The Obg domain of the Escherichia coli GTPase ObgE/CgtA poses a mixed chemical problem. The site addressed here consists largely of loops, in which aromatic side chains lie among charged groups, polar groups and glycines, so a binder must cover greasy surface while replacing the hydrogen bonds of the water it displaces.

Target sequence: MKFVDEASILVVAGDGGNGCVSFRREKYIPKGGPDGGDGGDGGDVWMEADENLNTLIDYRFEKSFRAERGQNGASRDCTGKRGKDVTIKVPVGTRVIDQGTGETMGDMTKHGQRLLVAKGGWHGLGNTRFKSSVNRTPRQKTNGTPGDKRELLLELMLL

Starting minibinder, 84 residues: SKAEELSEEIKKLLEKYKGKTITIKNKLHMVDILIEIAEELGLDDLVEVAKKYRSDVKQGLISDDHFYSFATQIAPALEDLINQ

Folding the sequences together gives this model.
Amino acid sequence: MKFVDEASILVVAGDGGNGCVSFRREKYIPKGGPDGGDGGDGGDVWMEADENLNTLIDYRFEKSFRAERGQNGASRDCTGKRGKDVTIKVPVGTRVIDQGTGETMGDMTKHGQRLLVAKGGWHGLGNTRFKSSVNRTPRQKTNGTPGDKRELLLELMLL
Amino acid sequence: SKAEELSEEIKKLLEKYKGKTITIKNKLHMVDILIEIAEELGLDDLVEVAKKYRSDVKQGLISDDHFYSFATQIAPALEDLINQ
């Protein structure tokens, strides 16, 4: 006889941090070259199978998991810190379904198996990335992109 | 110029794929257009970053929304530089 347990959760990866527009300050030069750094990537959301778990009961109460946004870039080519990942532990035997598409993202069959369920956003680019021989003081940058957002159905199959 | 022609091409492609599925092959095609524009403009640092992103696209790590957001930020920045 199979025991079936299930839960629905929302997973939200972090957005990428924004790029920075900044210029070096140099004596007797009105505007130095660009030194705006990139943002950091947004954090990912992972699932990890754990043989010591045997129920999805915690996910009936905690329904939402959000990874950290990447930090914005700063002057002096300072790259923003990557956002911290979130790891969601589930029992071995858990099937992970994307409710938006209806597709199975993976079956968690081995202890320590990891599944990427939401990818963090891409970092924004600082103005340093837009420097060229013909534009030595660029003012362009990009913002970070949004992280993935998914509604997941978790199904635990026993036996 | 070549950069102007490629900038018009990428704008048409982004409009075509707005709100639609984008295959890995089509994502790679569009990233390659963006890289070529950046190369024509001498944006060596941007080219290096875009090639790293291209590798992630090739591995299937980039969703349609992630790609569309990336491209719709890069393409206008490149167009702005073309028009300076």
């Amino acid at each position: 006889m199979k025991f079936v347990d299930e839960a629905s959760i929302l997973v939200v990866a972090g957005d990428g941090g924004n790029g920075c527009v900044s210029f070096r300050r140099e004596k007797y030069i009105p505007k130095g070259g660009p030194d705006g750094g990139d943002g950091g990537d947004g954090g990912d959301v992972w699932m990890e199978a754990d043989e010591n778990l045997n129920t999805l009961i915690d996910y009936r109460f905690e329904k939402s998991f959000r990874a950290e946004r990447g930090q914005n870039g700063a002057s002096r080519d300072c790259t923003g810190k990557r956002g911290k990942d979130v790891t969601i532990k589930v029992p071995v035997g858990t099937r992970v379904i994307d409710q938006g598409t209806g597709e199975t993202m993976g079956d968690m069959t081995k202890h320590g198996q990891r599944l990427l369920v939401a990818k963090g956003g891409w970092h924004g680019l600082g103005n340093t990335r837009f420097k060229s021989s013909v534009n030595r003081t660029p003012r362009q940058k990009t913002n970070g992109t949004p992280g993935d957002k998914r509604e997941l159905l978790l199904e635990l199959m026993l036996l | 110029s070549k950069a102007e022609e490629l900038s018009e091409e990428i704008k048409k492609l982004l409009e075509k794929y707005k709100g639609k599925t984008i295959t890995i092959k089509n994502k790679l095609h569009m990233v390659d257009i963006l890289i070529e524009i950046a190369e024509e403009l001498g944006l060596d640092d941007l080219v290096e970053v875009a090639k790293k992103y291209r590798s992630d696209v090739k591995q299937g790590l980039i969703s349609d929304d992630h790609f569309y957001s990336f491209a719709t930020q890069i393409a206008p920045a490149l167009e702005d530089l073309i028009n300076q």

The structures and binding effects described here are plausible, but they are computed and have not been measured. Each trial mutates the incumbent, the best design so far. Residues numbered up to 84 belong to the binder, and all higher numbers to the target.

## Trial 1: positions 77 and 84

In the variant with alanine 77 to histidine and glutamine 84 to threonine, the binder's predicted hold on the target is stronger. On helix 4, His77 keeps alanine's contacts with target Phe130 and Gln140 and adds a hydrogen bond to the Lys141 backbone, while the terminal Thr84 gives up glutamine's bond to Asn135. The larger side chain at 77 may be responsible, although the mutations are not separated. Both are carried forward.

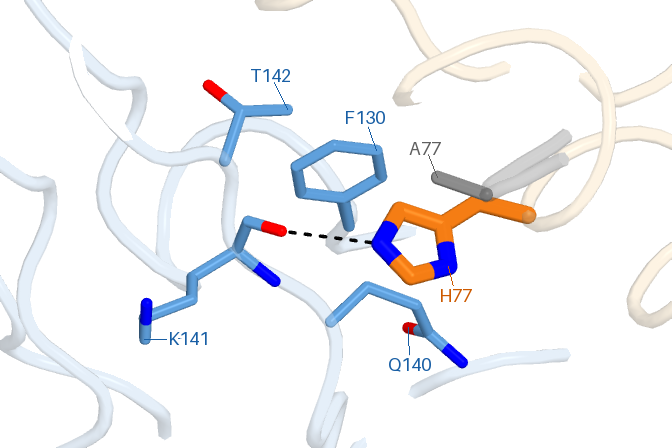
Alanine 77 to histidine, with the old side chain gray, the new one orange, and target Phe130, Gln140, Lys141 and Thr142 blue. These views use one predicted model apiece and draw its polar contacts as dashes; the text counts only contacts that most of the models share.

## Trial 2: positions 66 and 77

With histidine 66 to asparagine and histidine 77 to valine, the modelled variant seems to bind more strongly than the incumbent. On helix 4, Asn66 abandons histidine's contacts with target Gly121 and Trp122, keeps the hydrogen bond to Thr145 and adds one to the Pro146 backbone. Val77 still lies against Phe130 and Gln140 but cannot bond to Lys141, suggesting that this bond is dispensable. The variant becomes the incumbent.

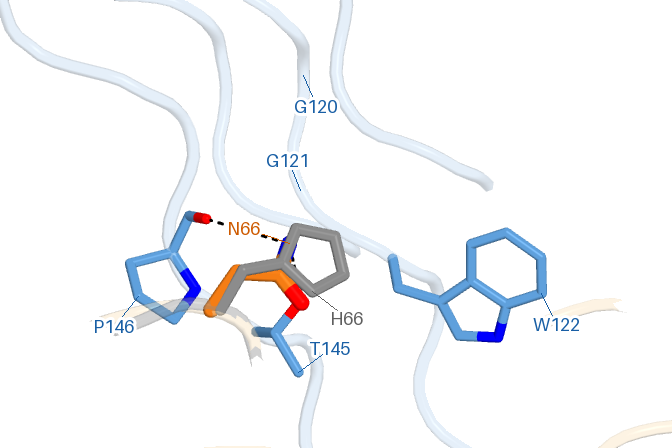
Histidine 66 to asparagine, beside target Gly121, Trp122, Thr145 and Pro146.

## Trial 3: positions 50 and 56

Alanine 50 to leucine with aspartate 56 to glutamate is expected to give binding on par with the incumbent. Both lie on helix 3, where position 50 makes no lasting target contact. Asp56 only grazes target Trp122, whereas the longer Glu56 forms a salt bridge with Lys119, whose benefit may be offset by the cost of desolvating the charges. Neither mutation is kept.

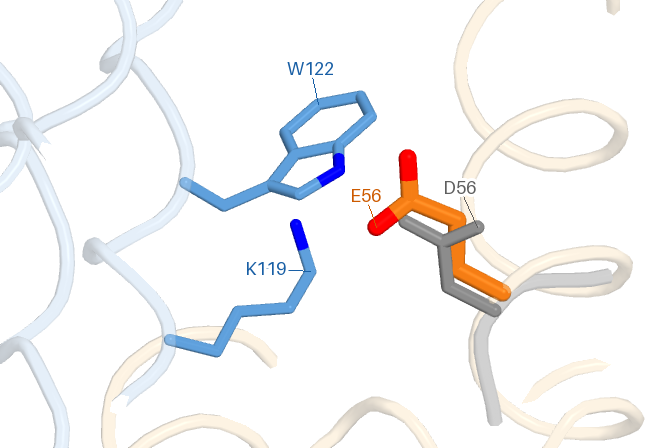
Aspartate 56 to glutamate, beside target Lys119 and Trp122.

## Trial 4: positions 10 and 56

Isoleucine 10 to leucine with aspartate 56 to glutamate yields a binder predicted to grip about as firmly as the incumbent. Position 10, on helix 1, is outside the interface. Glu56 again pairs with target Lys119, and binder Lys52 again leaves Trp122, so one contact may simply replace another. The incumbent stands.

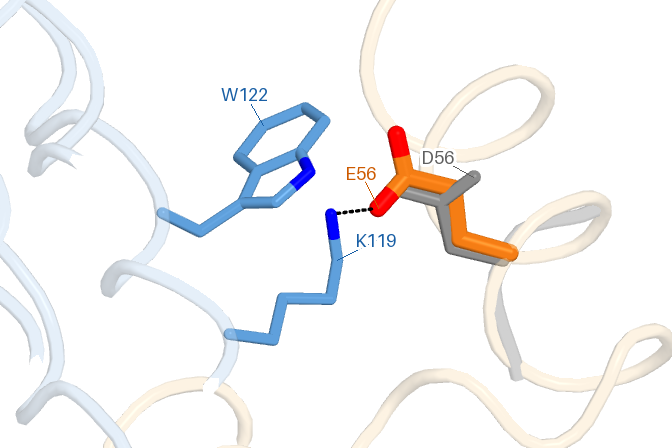
Target Lys119 and Trp122 near the aspartate 56 to glutamate mutation.

## Trial 5: positions 53, 63 and 69

The computed effect of tyrosine 53 to phenylalanine, serine 63 to tyrosine and serine 69 to valine is to reduce binding. Phe53 still meets target Trp122, and Val69 still meets Thr145 and Pro146. In the loop before helix 4, Tyr63 rests on Asp148, which serine only brushes, and bonds to Arg150. These local contacts do not explain the decline, though binder Leu81 also separates from Phe130 and Gln140. The variant is dropped.

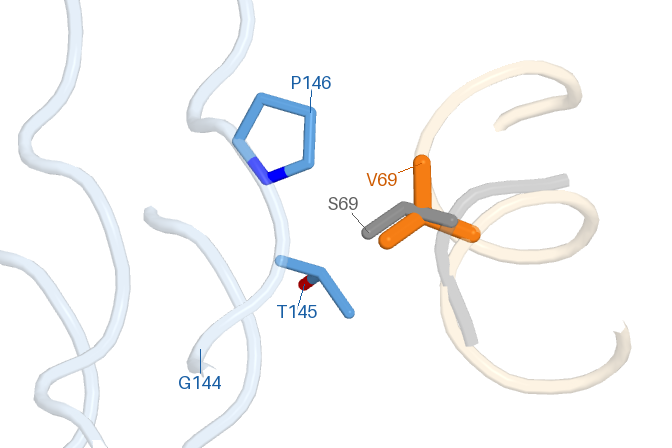
Serine 69 to valine, beside target Gly144, Thr145 and Pro146.

## Trial 6: positions 52, 58 and 69

Set against the incumbent, lysine 52 to glutamate, lysine 58 to serine and serine 69 to valine give roughly equivalent predicted binding. Glu52 touches target Trp122 as lysine does, despite the reversed charge, and position 58 has no stable contact. Val69 preserves the packing against Thr145 and Pro146, so valine alone is unlikely to explain trial 5. The incumbent is retained.

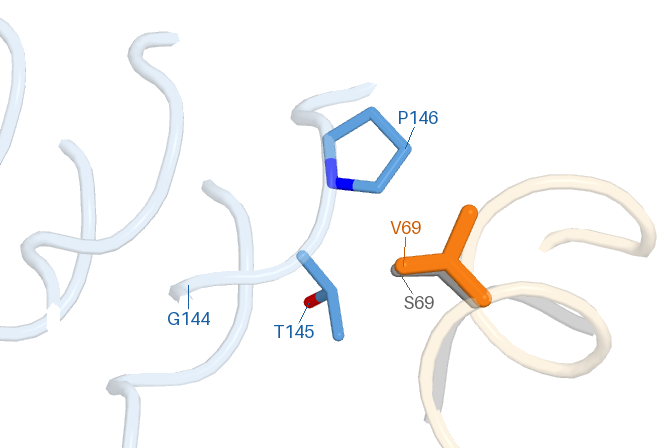
Target Gly144, Thr145 and Pro146 around the serine 69 to valine mutation.

## Trial 7: positions 43 and 66

In the variant with leucine 43 to serine and asparagine 66 to tyrosine, the predicted hold is far weaker. Loop residue 43 trades its packing against target Phe130 for contact with Ser132 and hydrogen bonds to the Arg129 and Lys131 backbone. Tyr66 loses the bonds to Thr145 and Pro146 and lies against Lys119, Gly121 and Trp122. Lost nonpolar cover, lost asparagine bonds or both may outweigh the new contacts. Neither mutation is kept.

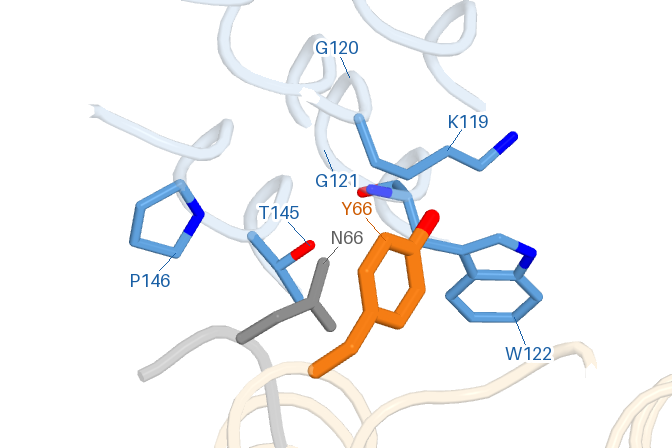
Asparagine 66 to tyrosine, among target Lys119, Gly121, Trp122, Thr145 and Pro146.

## Trial 8: positions 43, 52 and 81

With leucine 43 to phenylalanine, lysine 52 to phenylalanine and leucine 81 to asparagine, the modelled variant seems to bind about as strongly as the incumbent. Phe43 keeps target Phe130 covered and reaches Ser132, while Phe52 takes lysine's place against Trp122. On helix 4, Asn81 largely loses leucine's contact with Phe130 and Gln140. Gains and losses may cancel, and the incumbent stays.

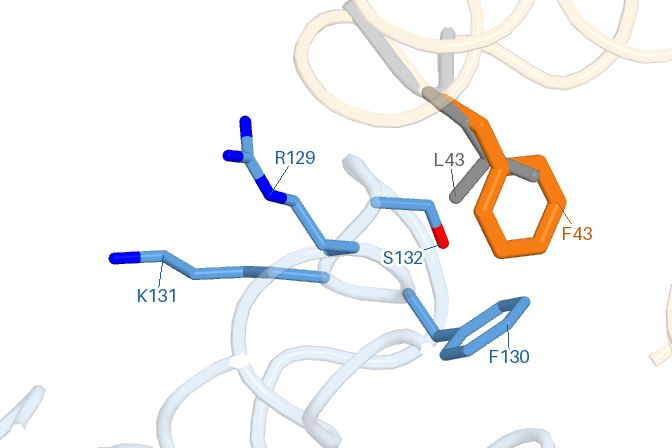
Leucine 43 to phenylalanine, beside target Arg129, Phe130, Lys131 and Ser132.

## Trial 9: positions 56 and 65

Aspartate 56 to glutamate with aspartate 65 to glutamate is expected to leave binding level with the incumbent. Both longer side chains reach further: Glu56 pairs with target Lys119 and leans on Trp122, and Glu65 firms up a marginal contact with Pro146, which binder Ser69 loses. The salt bridge again brings no evident advantage, and neither mutation is adopted.

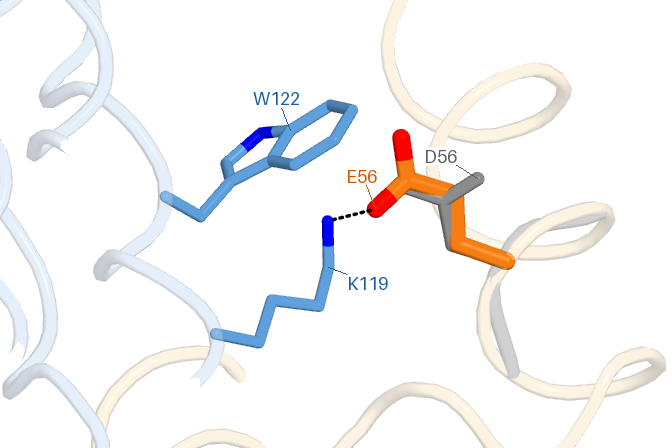
Aspartate 56 to glutamate, shown with target Lys119 and Trp122.

## Trial 10: positions 23, 28 and 50

Threonine 23 to serine, leucine 28 to lysine and alanine 50 to leucine yield a binder predicted to grip slightly more firmly. These positions, in a loop, helix 2 and helix 3 respectively, make no persistent target contact before or after. Binder Phe70 gains contact with target Thr145, but any effect of the mutations is presumably indirect. All three are carried forward.

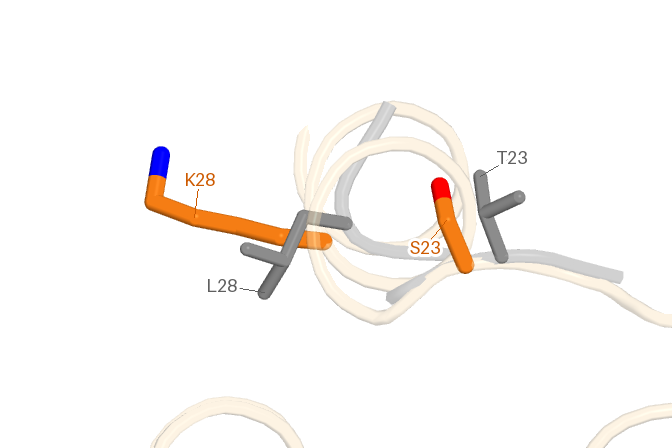
Threonine 23 to serine and leucine 28 to lysine, with no target residue near enough to draw.

## Trial 11: positions 52 and 66

The computed effect of lysine 52 to valine and asparagine 66 to leucine is to reduce binding sharply. Val52 still meets target Trp122, although binder Val49 and Asp56 lose it. Leu66 touches Gly121 and Thr145 but cannot form asparagine's hydrogen bond to Thr145. Since leucine and asparagine are similar in size, this result and trial 7 suggest that the amide matters. The variant is discarded.

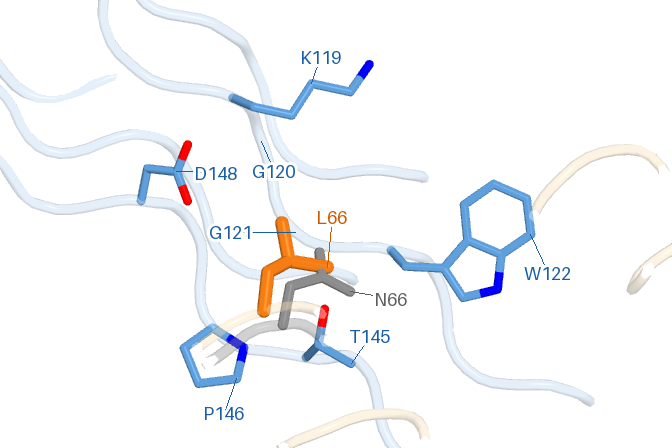
Asparagine 66 to leucine, among target Gly121, Trp122, Thr145 and Pro146.

## Trial 12: positions 73 and 81

Set against the incumbent, glutamine 73 to alanine with leucine 81 to threonine gives far weaker predicted binding. On helix 4, Gln73 lies across target Thr142 and Asn143 and bonds to the Asn143 backbone, whereas alanine scarcely reaches them. Thr81 replaces packing against Phe130 and Gln140 with a bond to Gln140. Because trial 8 tolerates a polar residue at 81, the loss of glutamine is the likelier cause. The incumbent stands.

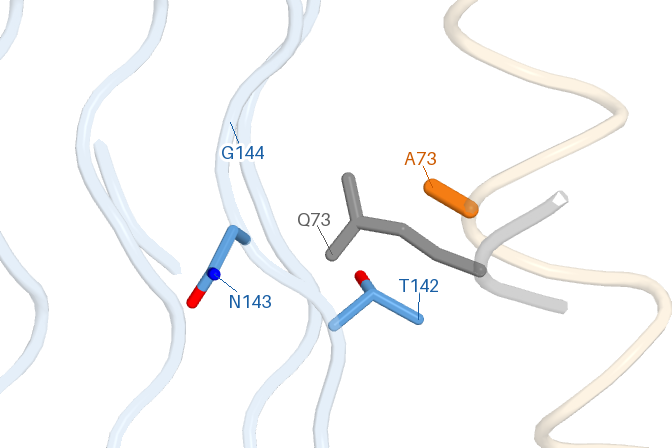
Glutamine 73 to alanine, beside target Thr142, Asn143 and Gly144.

## Trial 13: positions 69 and 74

In the variant with serine 69 to tyrosine and isoleucine 74 to histidine, the predicted hold is weaker. Tyr69 keeps serine's partners, target Thr145 and Pro146, and His74 settles against Leu125 and Thr142, which isoleucine only skims. The contacts do not explain the decline; crowding or burial of a polar ring might. Neither mutation is kept.

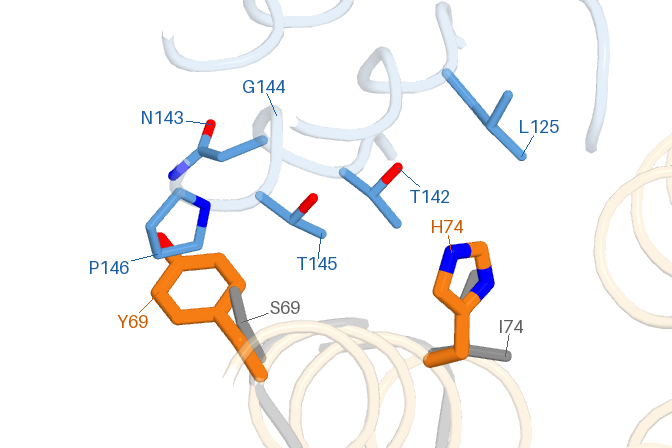
Serine 69 to tyrosine and isoleucine 74 to histidine, with target Leu125, Thr142, Thr145 and Pro146.

## Trial 14: positions 45 and 73

With aspartate 45 to serine and glutamine 73 to threonine, the modelled variant seems to bind less strongly than the incumbent. On helix 3, Ser45 maintains contact with target Arg129 and adds a hydrogen bond. The shorter Thr73 retains Thr142 but loses Asn143, including the backbone bond. As in trial 12, glutamine's reach appears important, and the variant is dropped.

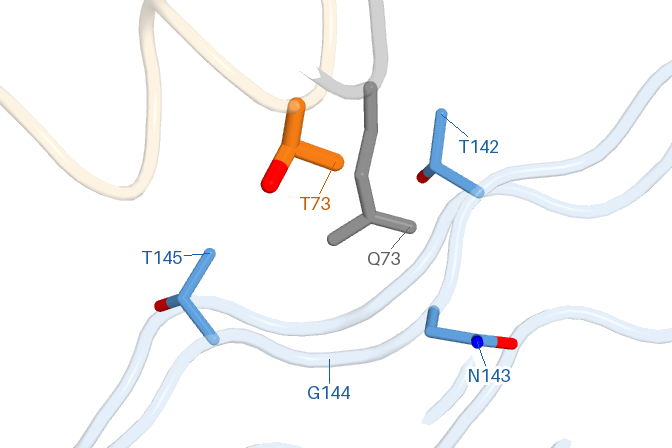
Glutamine 73 to threonine, beside target Thr142, Asn143, Gly144 and Thr145.

## Trial 15: positions 26, 52 and 69

Asparagine 26 to glutamate, lysine 52 to glutamate and serine 69 to asparagine are expected to give weaker binding. Position 26, on helix 2, stays off the interface, and Asn69 keeps contact with target Thr145 and Pro146. Glu52 loses Trp122, but other variants lose that contact without penalty, so the cause is unresolved. The incumbent is retained.

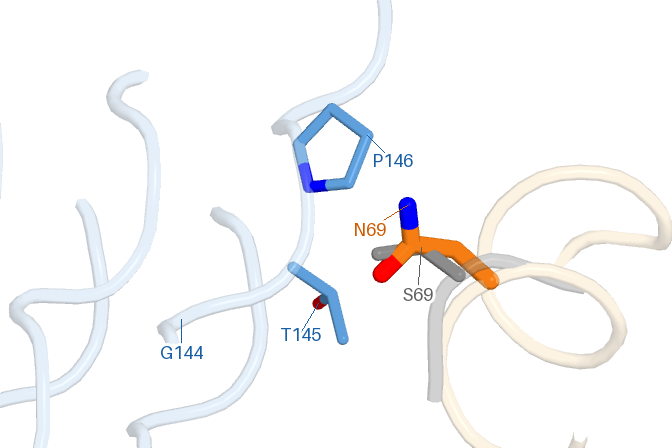
Serine 69 to asparagine, beside target Gly144, Thr145 and Pro146.

## Trial 16: positions 58 and 77

The computed effect of lysine 58 to serine and valine 77 to proline is to reduce binding. Ser58 has no stable target contact and is tolerated in trial 6. Pro77 meets target Phe130 and Gln140 as valine does, but lacks a backbone amide hydrogen and probably strains helix 4. Neither mutation is adopted.

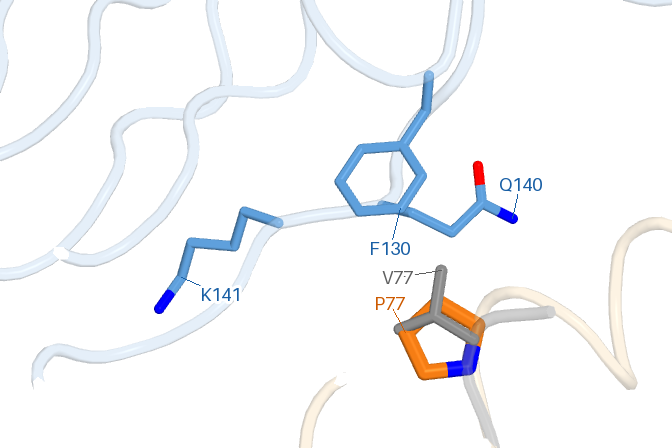
Valine 77 to proline, beside target Phe130, Gln140 and Lys141.

## Final design and site preferences

The best design is that of trial 10, predicted to bind far more strongly than the start. It carries Ser23, Lys28, Leu50, Asn66, Val77 and Thr84.

Final sequence: SKAEELSEEIKKLLEKYKGKTISIKNKKHMVDILIEIAEELGLDDLVEVLKKYRSDVKQGLISDDNFYSFATQIAPVLEDLINT

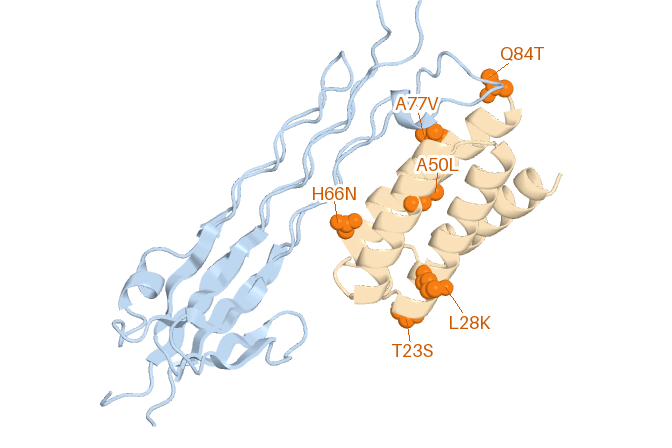
The final complex, with the target pale blue, the binder pale orange and side chains that differ from the start as orange spheres.

The predictions favor nonpolar cover for target Phe130, supplied by binder Leu43, Leu46, Val77 and Leu81, with Leu46 also bonding backbone to backbone with Arg129. Val49, Lys52, Tyr53 and Asp56 surround target Trp122, and position 52 appears to accept varied side chains. Along the target loop from Thr142 to Pro146, they favor hydrogen-bonding amides of suitable length, a short asparagine at 66 and a longer glutamine at 73, beside a small residue at 69.

Because every trial combines mutations, these assignments remain inferences. Lengthening residue 56 to reach target Lys119 offers no predicted gain, and the predictions disfavor tyrosine or leucine at 66, shorter side chains at 73 and proline within helix 4.